The target is Flavin reductase like domain-containing protein.

Target sequence: MAGGRKISQLVFPRVVALITTCNREGKPNVAAFSFLMPLSFNPKYVAFSIDPSRYSYLNLQETGEFVVNIPTETMLSQVWICGSRSGRETDKFRLAGLTKLESVKVRPPRIEGCPVQLECRLEFDRKFGDHHLIVGKVLEEHVETLDFKPVTHYSGRTFLRVGGTVEA

Starting minibinder sequence: MEKVKVKVTREGDKLKVRVKREDTLVIVQADLRGFESDEEVLEEIERRLKEFGMYPGLEQVREAVRKELR

A model of the two together, with the target as the first chain:
């Protein structure tokens, strides 16, 4: 990076999600994203930013459905595998040892072991620079626990540990 | 000058309205069982499109939805 820092190096930490999608035939894919944010309370919207060259983007365009799976910090190696390999070449669920669970409202699977899974329907896709902002409506929430430490991204291969809570 | 592409499909009781303009796509899905008239469906779809800032092409959307509901 000549002369500058990437925006992701300046905006950290970011919670990492494993986002599952599927193609028109129902073949699932999983990829890791850290450009993710809650967007709205009512209706519940989540948003994330995606490079349109990613295989997940093609799936989103075909089906308009996805699941946001929030892994716990002990799943860091699985997150890395899903974020550093292309779904076009390999079955990342098998490679990372991830177990799929059936979703209730959408076709892409949920990932077993993630304390939070949000089944979403794409409602808005707009290009901003070299990425697309995807807004999804949360159709179904699966929460096993909120008492966990998520994977949090700093930059590249470097991640952060979540400390304890503090009160303002 | 803005060209809006509208696609409306129906799968059982679910109506899916896809509206695309340049670099923006908005998708609204309505469950027809929750409405008492075609006009209520149209009003909800327009409300959702406006929420995402999709104002051009609303008459195209109304026409496409009406055709699908016939």

Nothing here was measured: every structure and every effect on binding is a computational prediction.

Should you expect E63A in the binder to boost predicted binding? No, expect about the same. Position 63 lies in the binder's second helix, where neither glutamate nor alanine keeps a lasting hold on the target, so removing the charge seems to matter little. The starting design remains the incumbent, the design each round builds on and is compared with.

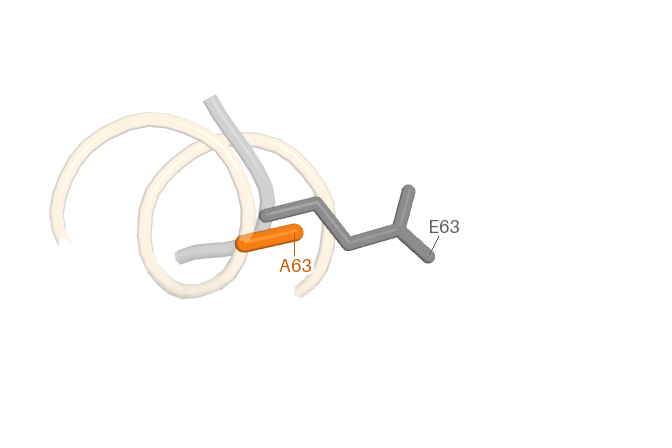
E63A, with no target residue near enough to draw; the close-ups show old side chains in gray, new ones in orange and target residues in blue. Throughout, dashed lines are the polar contacts of just the one model drawn; a bond that most other predictions lack is treated as absent in the text.

Does D23Q+F52L hurt or help modelled binding? It hurts badly, and the pair is dropped. In a binder loop, Q23 rests against target K127 and keeps the backbone hydrogen bond to it, just as D23 does. In the binder's first helix, F52 nestles against target Y45, E123 and F124, whereas L52 only grazes them. Losing the broad aromatic ring is the likelier cause, although neither change is tested alone.

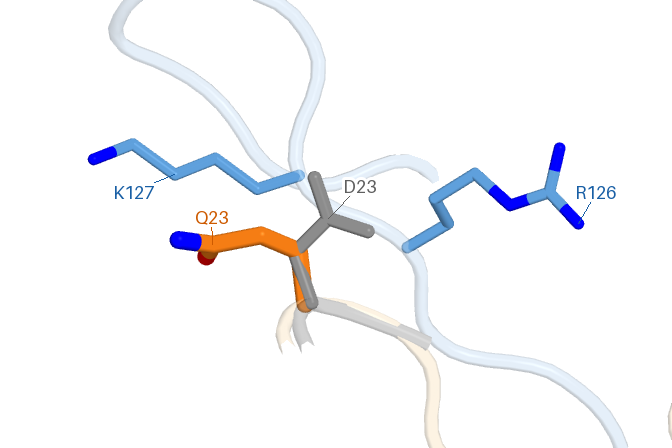
D23Q beside target R126 and K127.

Your budget covers only variants predicted to improve binding. Does D23W+V26R qualify? It doesn't; predicted binding falls steeply. In the incumbent, D23 lies against target K127, and V26, on the binder's third strand, brushes target E123 and F124. The variant cannot be placed reliably on the target, so there are no new contacts to read. A bulky tryptophan in the loop or a long, charged arginine on the strand could each disturb the fit. Neither is kept.

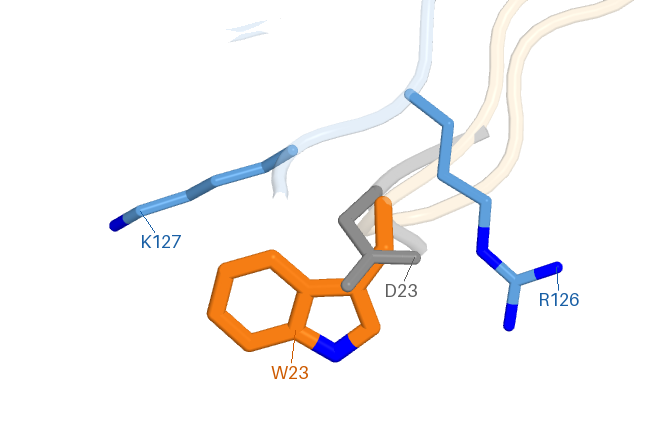
D23W with target R126 and K127.

Say we engineer V26L+R48E into the binder. Is the prediction a gain, a loss or no real change? A large loss, and the incumbent stays. R48, in the binder's first helix, forms a salt bridge with target E123, though it also lies near the positive target K137. The variant has no trustworthy bound structure. Glutamate at 48 would plausibly turn attraction to E123 into repulsion, but replacing the lightly touching V26 with leucine may also contribute.

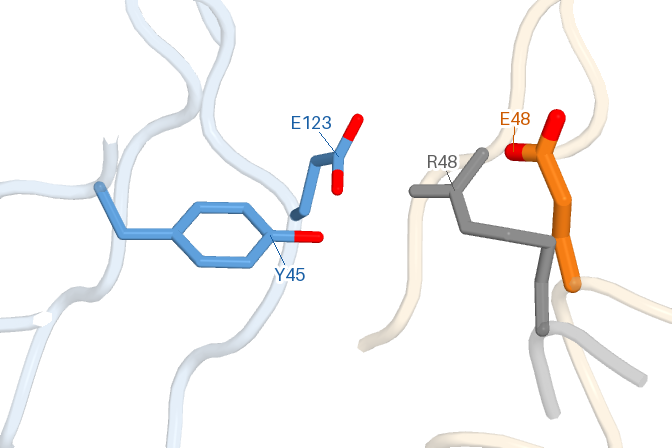
R48E with target Y45 and E123.

Should you expect T24D+I27A to strengthen computed binding? No, expect a sharp decline. Both positions are on the binder's third strand. T24 sits against target F124 and R126; D24 gains a salt bridge to R126 but loses F124. A27 retains the backbone hydrogen bond to target E123 but gives up the contact I27 makes with target L122. The new charge pair apparently cannot make up for the lost nonpolar contacts, and both changes are discarded.

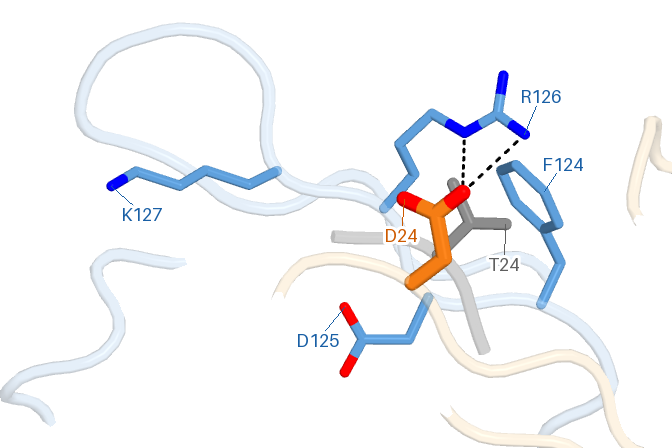
T24D among target F124, D125, R126 and K127.

Does T24V on its own help or hurt predicted binding? It hurts, so the binder keeps T24. Valine has nearly the shape of threonine and touches the same target residues, F124 and R126, so the contacts do not explain the decline. Threonine's hydroxyl may suit this partly polar spot better than a methyl group does.

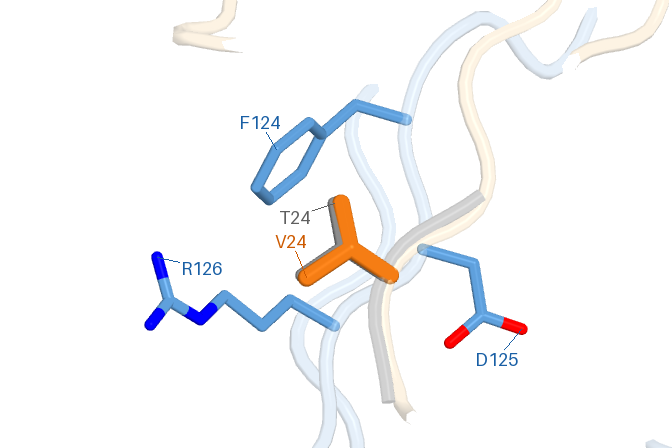
T24V next to target F124, D125 and R126.

If only a predicted improvement earns a place, does R48F make the cut? It doesn't; computed binding goes down, and R48 stays. The phenylalanine leans on target E123 but cannot form arginine's salt bridge, and binder F52 loses its own contact with E123. This lone change suggests that the target's acidic side chain is better served by a positive partner than by another ring.

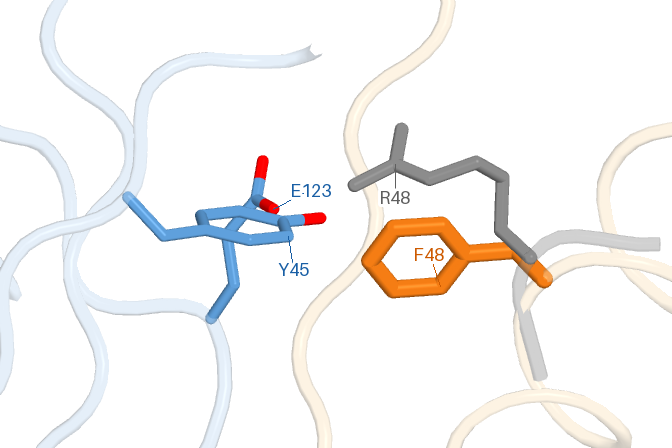
R48F alongside target Y45 and E123.

Suppose we build R21H into the binder. Gain, loss or no real change in modelled binding? A gain, and this variant becomes the incumbent. Position 21 is on the binder's second strand, and neither arginine nor histidine engages the target consistently, so the contacts offer no explanation. An indirect effect on the nearby loop that carries binder D23 is conceivable. H21 is present in the designs that follow.

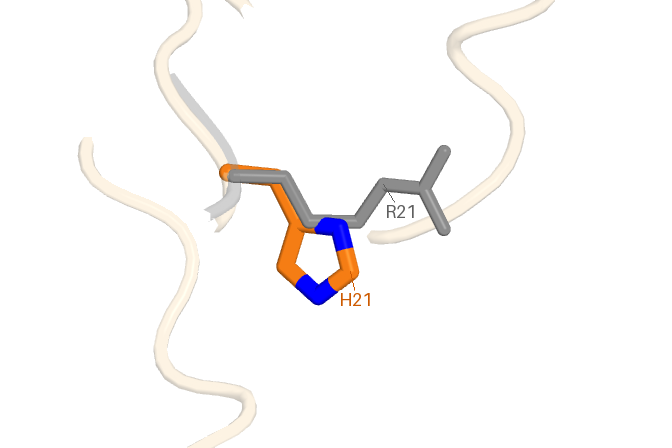
R21H, with no target residue close enough to show.

Should you expect V26I+I27F to raise predicted binding? No, expect a decline from the R21H incumbent. On the binder's third strand, I26 skims target E123 and F124 much as valine does. F27 preserves the contact with target L122 and the backbone hydrogen bond to E123, and also presses against E123. Elsewhere, binder R18 gains a hydrogen bond to target Q61, and binder R48 is no longer near target K137. These shifts look favorable and leave the loss unexplained. Neither change is kept.

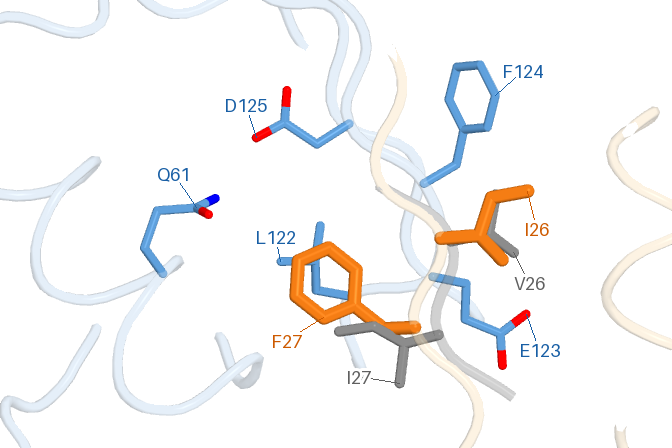
V26I+I27F with target Q61, L122, E123, F124 and D125.

Is L25F+V26L computed to hurt or help binding? It hurts severely and is set aside. Binder L25 lies against target D125 and shares a backbone hydrogen bond with it, while its neighbor V26 makes only glancing contact with the target. With both enlarged, no dependable binding arrangement emerges. Extra bulk may disrupt the pairing of binder and target strands. V26L also features in an earlier large loss, but always with a partner, so its share is unknown.

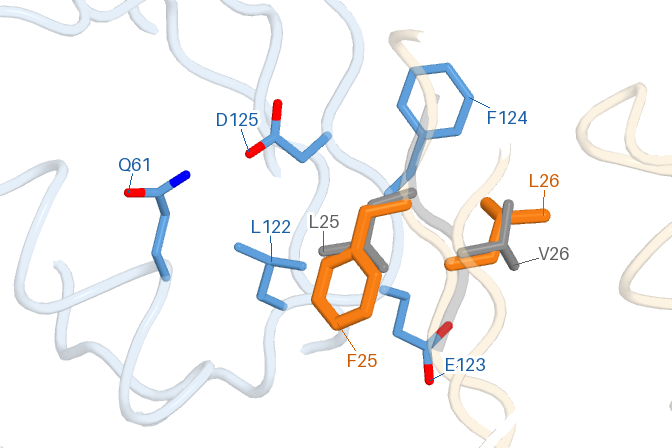
L25F+V26L with target Q61, L122, E123, F124 and D125.

You can afford only variants with better predicted binding. Is I27M one of them? It isn't; predicted binding is essentially flat, and I27 stays. Methionine reproduces both the contact with target L122 and the backbone hydrogen bond to target E123. A flexible nonpolar side chain of similar size seems able to do isoleucine's job at this point on the binder's strand.

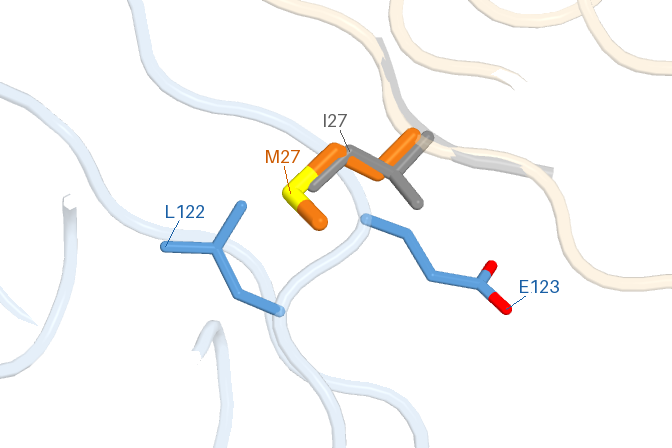
I27M beside target L122 and E123.

Say we introduce R18H+F52E. Is that a predicted gain, a loss or no real change? A heavy loss, so neither is carried forward. R18, on the binder's second strand, only just reaches target Q61, whereas binder F52 is settled against target Y45, E123 and F124. How the variant would sit is uncertain. Glutamate at 52 would remove the ring and bring a negative charge near E123, which makes it the stronger suspect, though R18H cannot be cleared.

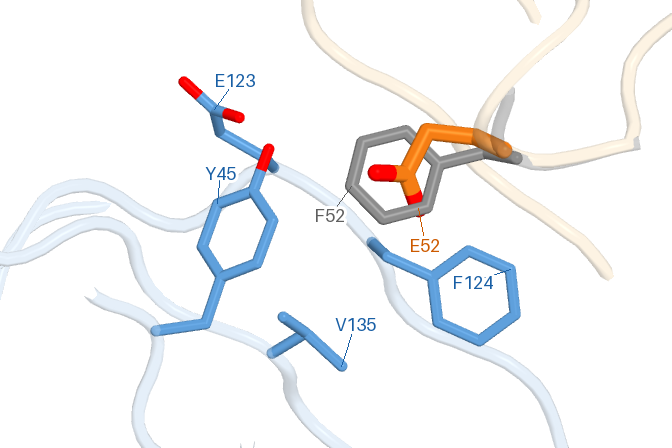
F52E, with the variant overlaid on the earlier design's pose, near target Y45, E123, F124 and V135.

Should you expect G34K to boost modelled binding? No, expect little difference. Position 34 is in a binder loop and has no persistent contact with the target as either glycine or lysine. The added positive charge apparently finds no partner, and the incumbent keeps its glycine.

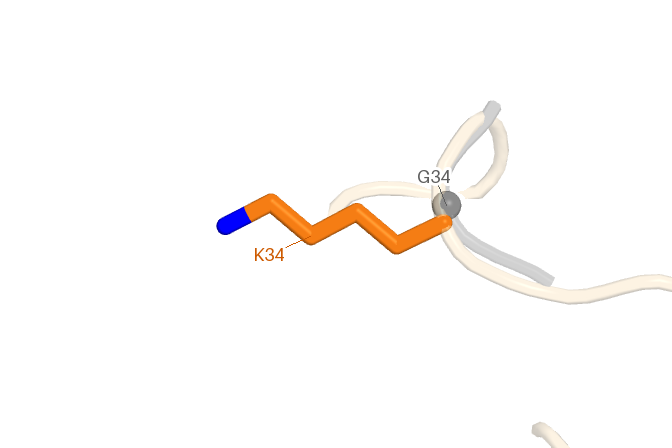
G34K, with no target residue within drawing range.

Does R48Q+E68A help or hurt computed binding? It hurts, and the incumbent stands. Neutral Q48 loses the salt bridge to target E123 and forms no lasting contact in its place. Position 68, in the binder's second helix, does not engage the target before or after. The missing bridge is the probable cause, in line with R48F, although E68A is not tested separately.

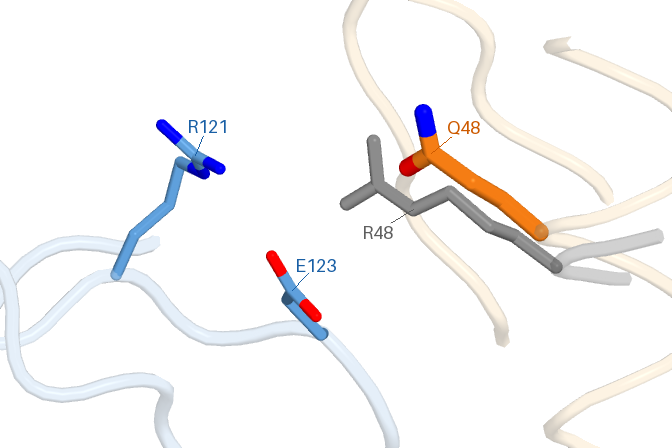
R48Q near target R121 and E123.

With funds only for predicted improvements, would Q29S+A30L qualify? It qualifies; predicted binding goes up, and both changes join R21H in the new incumbent. On the binder's third strand, the smaller S29 still lies against target R121, as Q29 does, while position 30 has no regular target contact as alanine or leucine. Binder R48 is also no longer close to target K137. Less repulsion there might help, but the same shift accompanies the decline with V26I+I27F. Leucine might instead steady the binder's own fold. The contacts settle little, and neither change can take the credit alone.

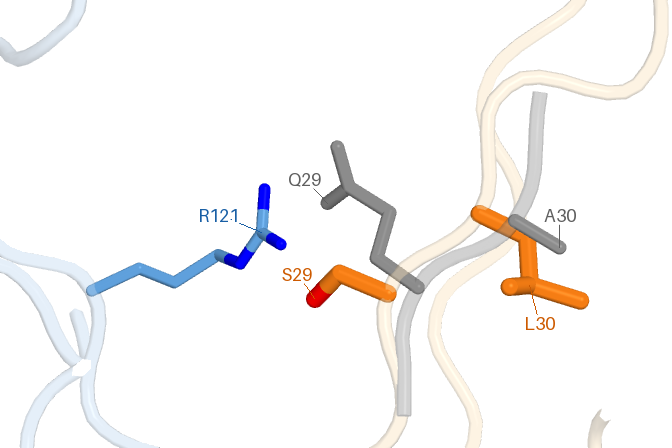
Q29S+A30L with target R121.

Suppose we add V6I to this incumbent. Gain, loss or no real change in expected binding? No real change. Position 6 is on the binder's first strand, where neither valine nor the slightly larger isoleucine holds on to the target. The extra carbon seems to be tolerated without benefit, and V6 stays.

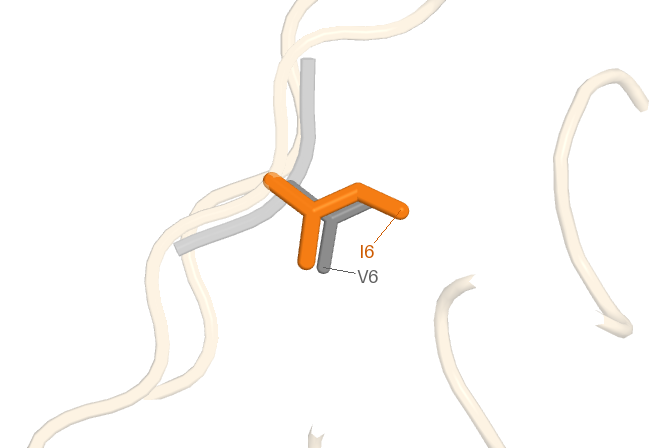
V6I, with no target residue nearby to draw.

The best design overall carries R21H+Q29S+A30L. It is predicted to bind better than the starting design, and its interface is modelled with confidence.

Final sequence: MEKVKVKVTREGDKLKVRVKHEDTLVIVSLDLRGFESDEEVLEEIERRLKEFGMYPGLEQVREAVRKELR

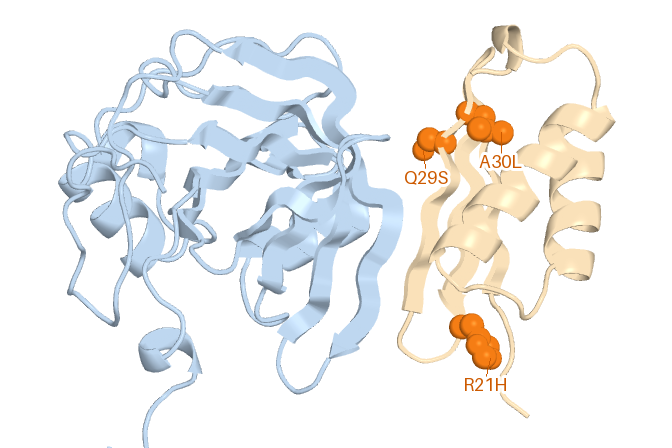
The whole final complex, with the target in pale blue, the binder in pale orange and the side chains that differ from the start as orange spheres.

For this target, the predictions favor a binder strand laid along the target stretch from R121 to K127. Backbone hydrogen bonds join binder D23, L25 and I27 to target K127, D125 and E123, respectively. Along that strand, they favor threonine at 24 against target F124 and R126, and a medium-sized nonpolar side chain, isoleucine or methionine, at 27 against target L122. D23, L25 and V26 are safest left alone, since every paired change involving them lowers predicted binding.

From the binder's first helix, the predictions favor a positive side chain at 48 to pair with target E123, even though R48 ends up near the like-charged target R121. They also favor an aromatic ring at 52 against target Y45, E123 and F124, though that evidence comes from paired changes. H21 is worth keeping, as are S29 and L30 together, even without a clear explanation from the contacts.

The modelled results argue against removing or reversing the charge at 48, replacing the ring at 52, adding bulk at 25 and 26, or giving up nonpolar contacts for a new salt bridge. Extra contacts do not by themselves bring better predicted binding, so the favored approach preserves this interface and explores the positions around it.